The starting design was a 126-residue nanobody (VHH) directed against a yippee-like protein. All structures and outcomes described here were computed predictions, and none was checked by experiment.

Target sequence: MGVIFKQFLDSASCNTNSKVYCCIICNTHLSTTDDIISKAFQGQHGKAYLFNAVVNIFQGPAEERSMTTGLHTVRDIHCTYCQTVVGWRYDKAYEESQKYKEGRYILEHALISCI

Starting design: QVQLVETGGGLVQPGGSLRLSCTASGFKISEYAMRWVRQAPGKGLEWLSGIYEKLGIITYADSVKGRFTISRDNAKNTLYLQMNSLQPDDTAVYFCAAQEVGDEDSDEDKELQAYWGQGTQVTVSS

In silico complex, binder last:
């Protein structure tokens, strides 16, 4: 094995429908279906999913981003192994109706595989 | 049916160079996320590099960045790995892999398959 440690994910659910989401580039585990909050998001490459938690990522610098739902402060999230940007984390949502996103993560559907 | 065939492995002295090829059939490499992965004797799989042309992504593991270069020739449907400054700990079986990618228009979380070649041996030794 190389020098990079990967956190292995298992489903927390008792049913067999749970799946693991992996970086499309290097197959590093990023999250599971148990952490999905919503599949009704849009990213830079089409559909995106909102997650309560992701692993094996590092965060880029904070930036303000204007979205159809208002202004947000976000950070790109990078796969720790291959460094590909796979989505972003919401640091702050300025509209009250959008504050449920704060501290949560987007993974772009085009940048993940499901196993 | 999807098939991947690696060639270009062999014996090389430390500091030397080698170019691996991976010829794909049954799909276009420009439409898959393509990877190079290696397995050293007695060790697990180590991802080295990936290219996903549709999204303009090329990445490398830190252990090979600056020494290895991934590239492709779409007309020949062939993926390449140029390996420079080889050292004894680069000795491994090298695999090409193709990752199915999701349909942008589907909400379905379809299980996506990865396809592997049989590998080619690279040995770096005096």

Residues were numbered sequentially along each chain, without an antibody numbering scheme. The binder sat over the target's Ile24 and Ile25, hydrogen bonding to their backbone through Arg35 (CDR1) and Trp47 (framework) and surrounding them with Ile57 (CDR2), Gln99 and Val101 (both CDR3). Further along CDR3, Asp107 and Asp109 formed salt bridges with target Lys47 and Lys39, respectively. Each mutant was made from, and compared with, the working design, meaning the best sequence up to that point.

## Mutant 1: position 57

Here methionine in place of Ile57 lowered predicted binding. The isoleucine had rested against target Ile25 and Thr84, whereas the mutant could not be placed reliably. A compact, branched side chain may have suited this spot better than a flexible one.

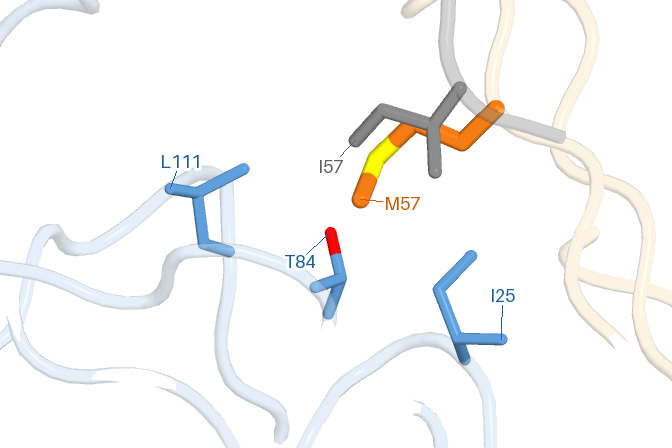
Methionine (orange) in place of Ile57 (gray), with target Ile25, Thr84 and Leu111 in blue. The close-ups each come from a single predicted structure, whose polar contacts are dashed; a bond that most other predictions lack is treated as absent in the text.

## Mutant 2: position 35

The prediction for leucine in place of Arg35 put it below the working design. No dependable binding geometry emerged, plausibly because a leucine side chain cannot donate the hydrogen bonds that arginine made to the backbone of target Ile24 and Ile25.

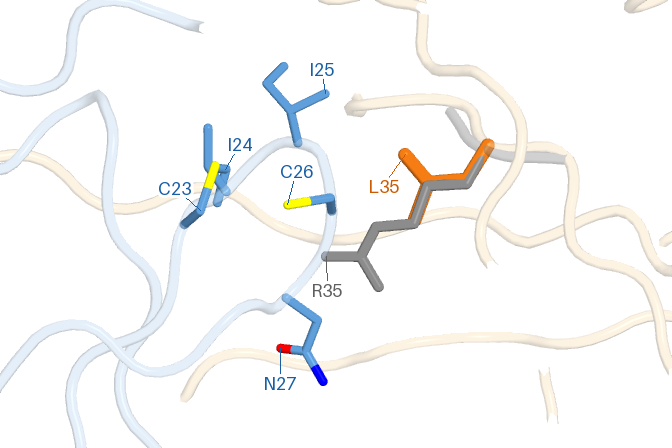
Leucine in place of Arg35, overlaid on the earlier design's pose beside target Cys23 to Asn27.

## Mutant 3: position 33

With valine in place of Ala33 in CDR1, the nanobody was predicted to be a far superior binder. Alanine had only grazed target Ile24, while valine lay against both Ile24 and Ile25, probably filling a hydrophobic gap. Binder Tyr52 also gained contact with target Leu111 and a hydrogen bond to the backbone of Ala110, from which binder Leu55 withdrew. This mutant became the working design.

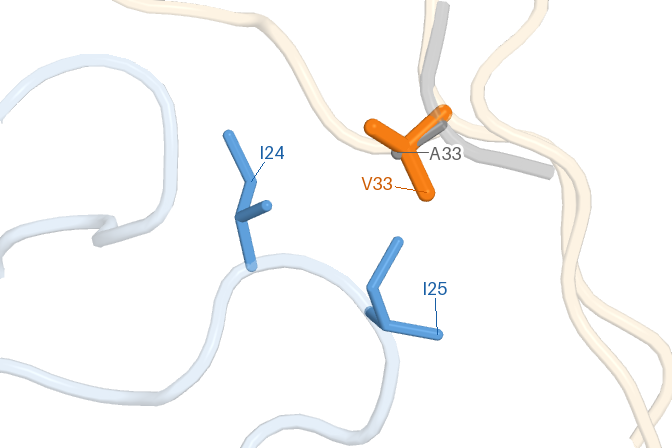
Valine in place of Ala33, with target Ile24 and Ile25.

## Mutant 4: position 35

Introducing leucine in place of Arg35, now alongside Val33, sharply lowered predicted affinity. The binder again had no reliable placement, suggesting that better packing nearby could not replace arginine's hydrogen bonds to the target backbone.

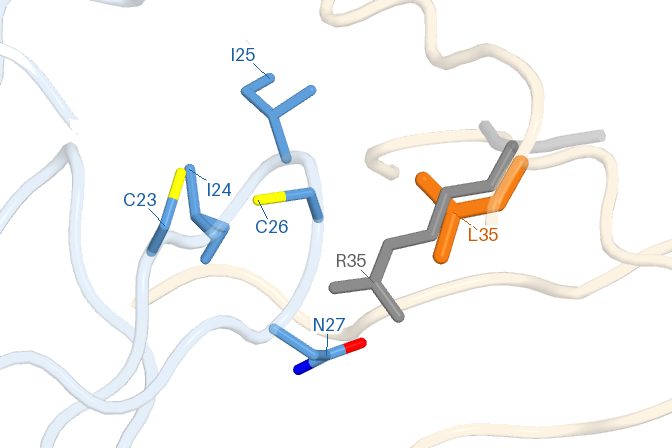
Leucine in place of Arg35, with target Cys23 to Asn27.

## Mutant 5: position 109

Glutamate in place of Asp109 left modelled binding essentially as it was. It kept the salt bridge to target Lys39 and the hydrogen bond to Tyr21, but lost the bonds to Lys19 and Tyr49 and the packing against both tyrosines. New contacts from binder Glu104 to target Lys47 and His109 may have compensated. Aspartate was retained.

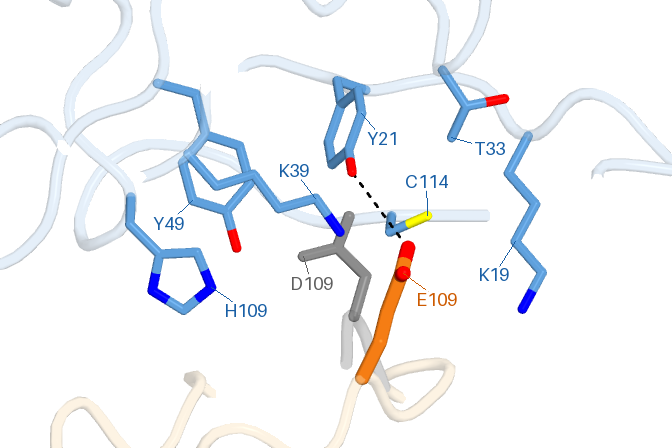
Glutamate in place of Asp109, with target residues including Lys19, Tyr21, Lys39 and Tyr49.

## Mutant 6: positions 35 and 57

Relative to the working design, asparagine in place of Arg35 together with tyrosine in place of Ile57 was predicted to strongly disfavor complex formation. The mutant's position on the target was uncertain. Asparagine may have been too short to reach the target backbone, or tyrosine too bulky beside target Ile25 and Thr84, but the effects could not be separated.

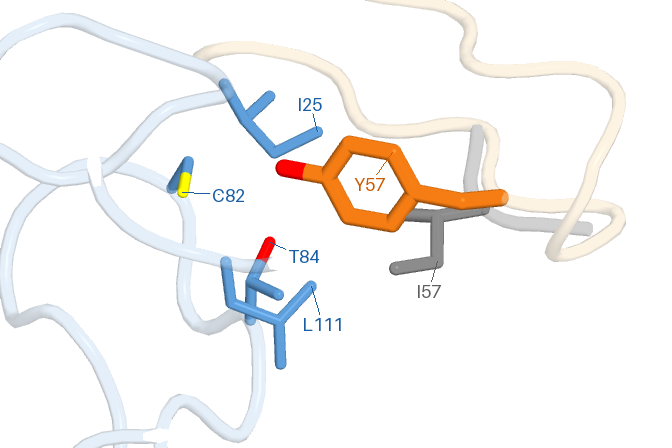
Tyrosine in place of Ile57, overlaid on the earlier design's pose with target Ile25, Cys82, Thr84 and Leu111.

## Mutant 7: position 103

Here tryptophan in place of Asp103 in CDR3 kept predicted binding steady. Aspartate had only brushed target His109, and the large ring found no lasting partner. Binder Tyr52 lost its hydrogen bond to target Ala110, and the substitution was not kept.

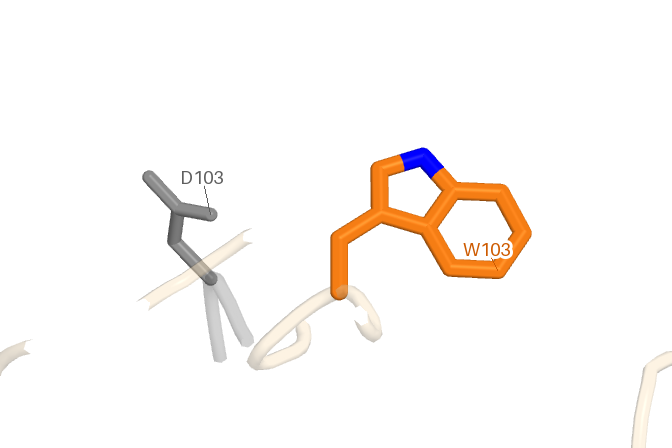
Tryptophan in place of Asp103, with no target residue near enough to show.

## Mutant 8: position 102

Proline in place of Gly102 ranked above the working design in predicted binding. Glycine had made no stable contact, whereas proline nestled against target Ile24, His109 and Ala110, and may also have stiffened CDR3. Backbone hydrogen bonds from binder Asp109 to target Lys19 and from binder Leu112 to target Cys114 were lost. Pro102 was carried forward with Val33.

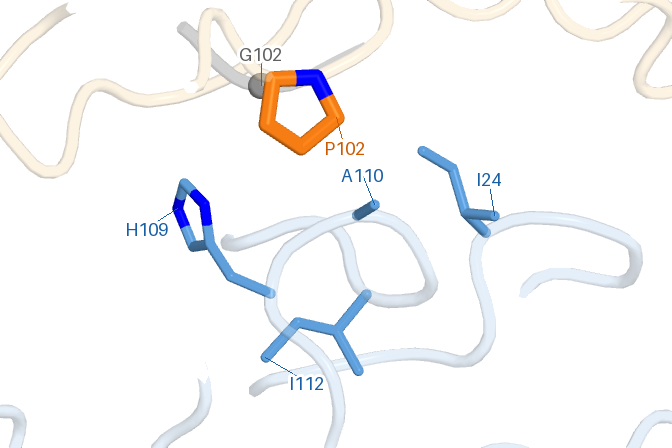
Proline in place of Gly102, with target Ile24, His109, Ala110 and Ile112.

## Mutant 9: position 101

With leucine in place of Val101, the nanobody was predicted to be an equivalent binder. Both this residue and Pro102 loosened their hold on target Ile24. In a possible trade, binder Glu111 met target Ile115 and binder Leu112 regained its backbone bond to target Cys114. The working design was unchanged.

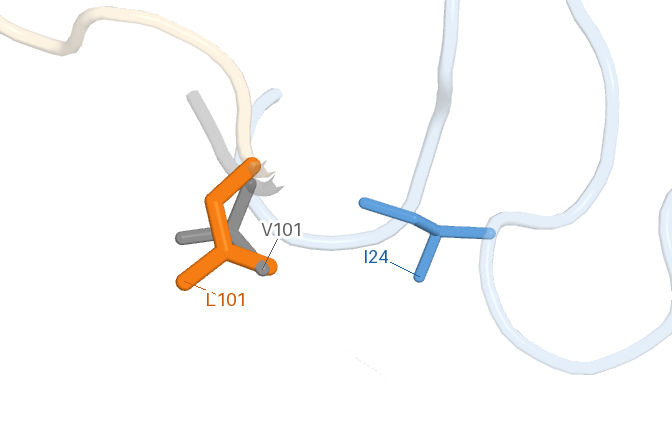
Leucine in place of Val101, with target Ile24.

## Mutant 10: position 106

Introducing threonine in place of Ser106 in CDR3 maintained the expected affinity. Either residue bonded to target Lys47 through its own backbone, so the side chain probably mattered little. The bond from binder Leu112 to target Cys114 reappeared here too, but serine was retained.

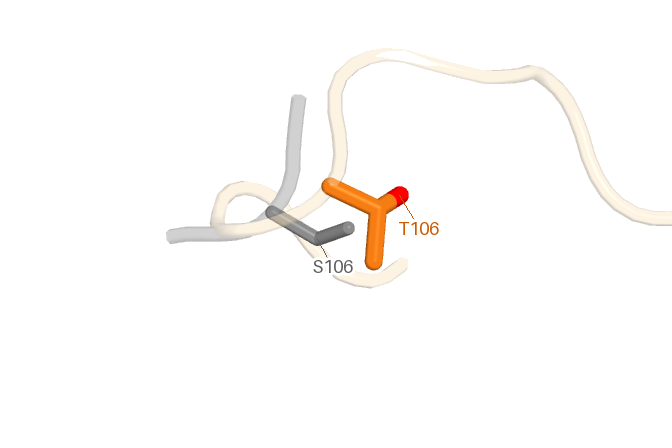
Threonine in place of Ser106, with no target residue close enough to be drawn.

## Mutant 11: positions 101 and 113

Leucine in place of Val101, combined with lysine in place of Gln113, boosted computed binding. As in mutant 9, packing on target Ile24 loosened and the backbone bond to target Cys114 returned. Because leucine alone had been neutral, the gain seemed to require the lysine, by itself or in combination. The contacts did not explain it, since neither residue at CDR3 position 113 engaged the target consistently. Both substitutions entered the working design.

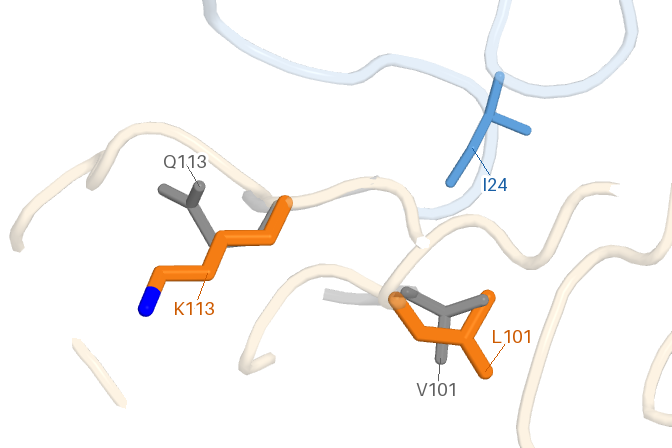
Leucine in place of Val101 and lysine in place of Gln113, with target Ile24.

## Mutant 12: position 33

Relative to the working design, methionine in place of Val33 appeared to disfavor complex formation in the prediction. It kept contact with target Ile25 but lost Ile24, suggesting that a short, branched side chain spanned the pair better than a long one.

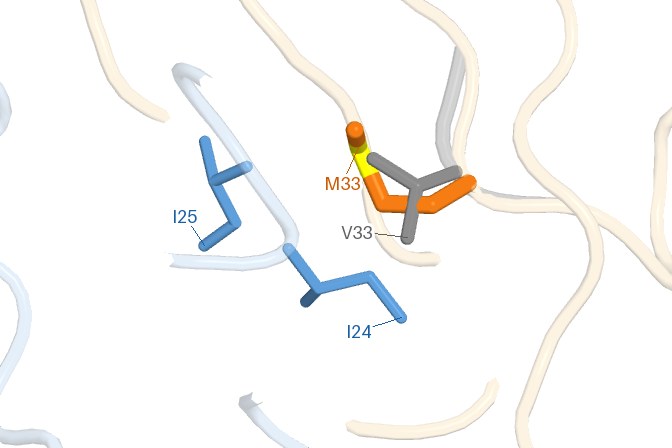
Methionine in place of Val33, with target Ile24 and Ile25.

## Mutant 13: position 107

Here glutamate in place of Asp107 held predicted binding steady. By this stage the aspartate only skimmed target Lys39 and Lys47, so little was apparently lost when glutamate made no persistent contact. It was not adopted.

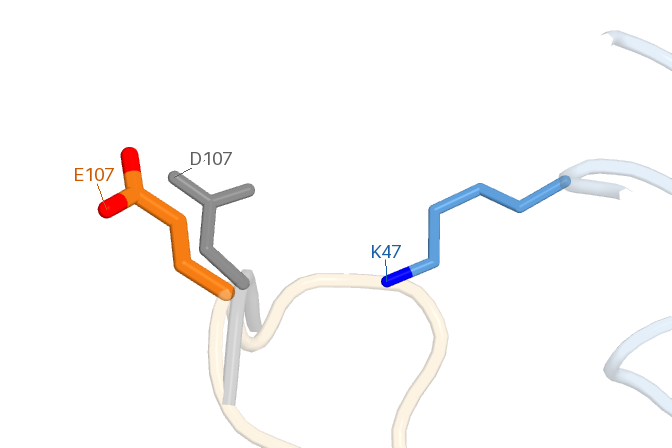
Glutamate in place of Asp107, with target Lys47.

## Mutant 14: positions 35 and 109

Lysine in place of Arg35, paired with arginine in place of Asp109, fell below the working design in modelled binding. Lysine preserved the bonds to the backbone of target Ile24 and Ile25 and added one to Asn27. Arg109 gave up aspartate's links to target Tyr21, Tyr49, His109 and Lys39. The binder shifted, bringing its Ile57 onto target Ile25 and losing the bond to target Cys114. Charge reversal near Lys39 was a plausible cause, although neither substitution was tested alone.

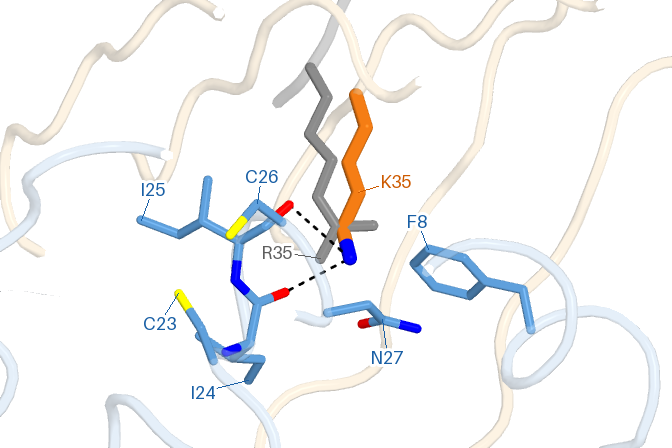
Lysine in place of Arg35, with target Phe8 and Cys23 to Asn27.

## Mutant 15: position 50

With leucine in place of Gly50 in CDR2, the nanobody was expected to be a far inferior binder. Glycine had lain just within reach of target Ile25, and the mutant gave no trustworthy complex. There was probably no room for a large side chain.

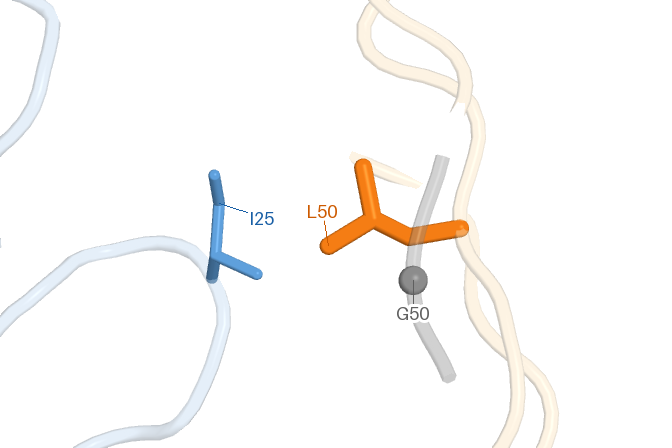
Leucine in place of Gly50, with target Ile25.

## Mutant 16: position 52

Introducing valine in place of Tyr52 in CDR2 greatly lowered predicted affinity. Tyrosine had covered target Ile24, Ile25 and Leu111 and hydrogen bonded to the Ala110 backbone, while valine reached only Ile25. Neighboring contacts also rearranged, with binder Ile57 and Thr59 packing against Ile25 instead of Val33 and Arg35. The aromatic side chain seemed to bridge two stretches of the target that valine could not span.

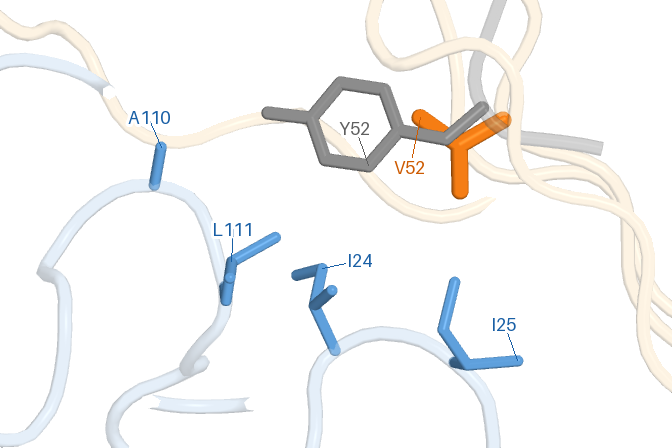
Valine in place of Tyr52, with target Ile24, Ile25, Ala110 and Leu111.

## Mutant 17: position 33

Alanine in place of Val33 reduced computed binding. It scarcely reached target Ile24, and neither it nor binder Arg35 packed against Ile25. Binder Leu101 and Pro102 closed in on Ile24, apparently without making up the loss, and valine was retained.

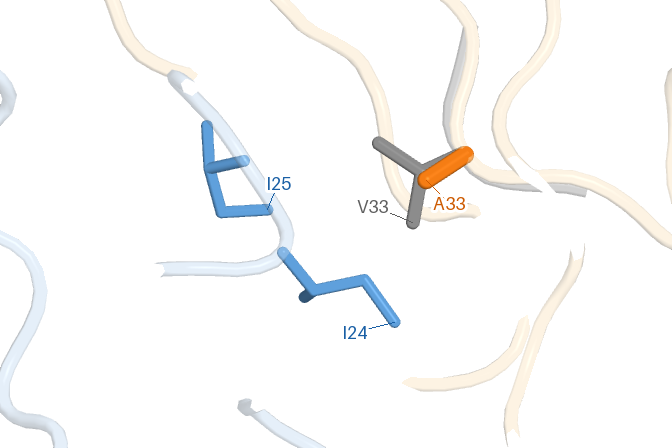
Alanine in place of Val33, with target Ile24 and Ile25.

## What the predictions favored

The best design overall was mutant 11, which carried Val33, Leu101, Pro102 and Lys113. It was predicted to bind far better than the starting design, and its interface was modelled with confidence.

Final design: QVQLVETGGGLVQPGGSLRLSCTASGFKISEYVMRWVRQAPGKGLEWLSGIYEKLGIITYADSVKGRFTISRDNAKNTLYLQMNSLQPDDTAVYFCAAQELPDEDSDEDKELKAYWGQGTQVTVSS

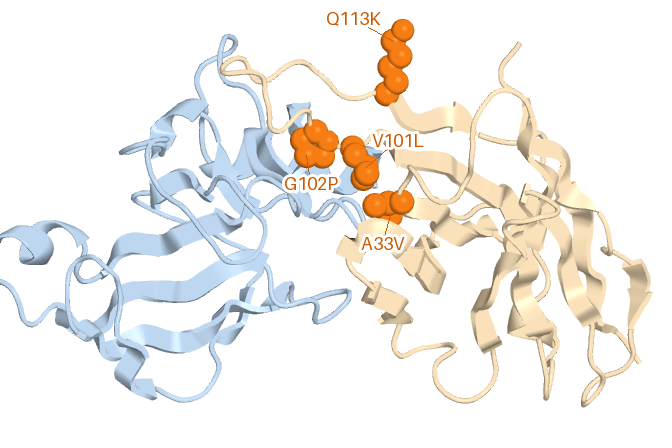
The whole final complex, with the target in pale blue, the binder in pale orange and the side chains that differ from the start as orange spheres.

The predictions favored a binder that enclosed target Ile24 and Ile25 while hydrogen bonding to their backbone. On the binder, this meant a small, branched hydrophobic residue at 33, a long hydrogen bond donor such as arginine at 35, tyrosine at 52, isoleucine at 57 and proline at 102 against neighboring target His109 and Ala110. Binder Trp47 made extensive contacts but was never varied. Either acidic residue served at 109, facing target Lys39 and Tyr21. Leu101 and Lys113 helped as a pair, and positions 103, 106 and 107 tolerated the substitutions tried.

The predictions argued against alanine or methionine at 33, leucine at 35, bulk at Gly50, a short side chain at 52 and methionine at 57. On the weaker evidence of double mutants, they also discouraged asparagine at 35 with tyrosine at 57, and a positive charge at 109 with lysine at 35.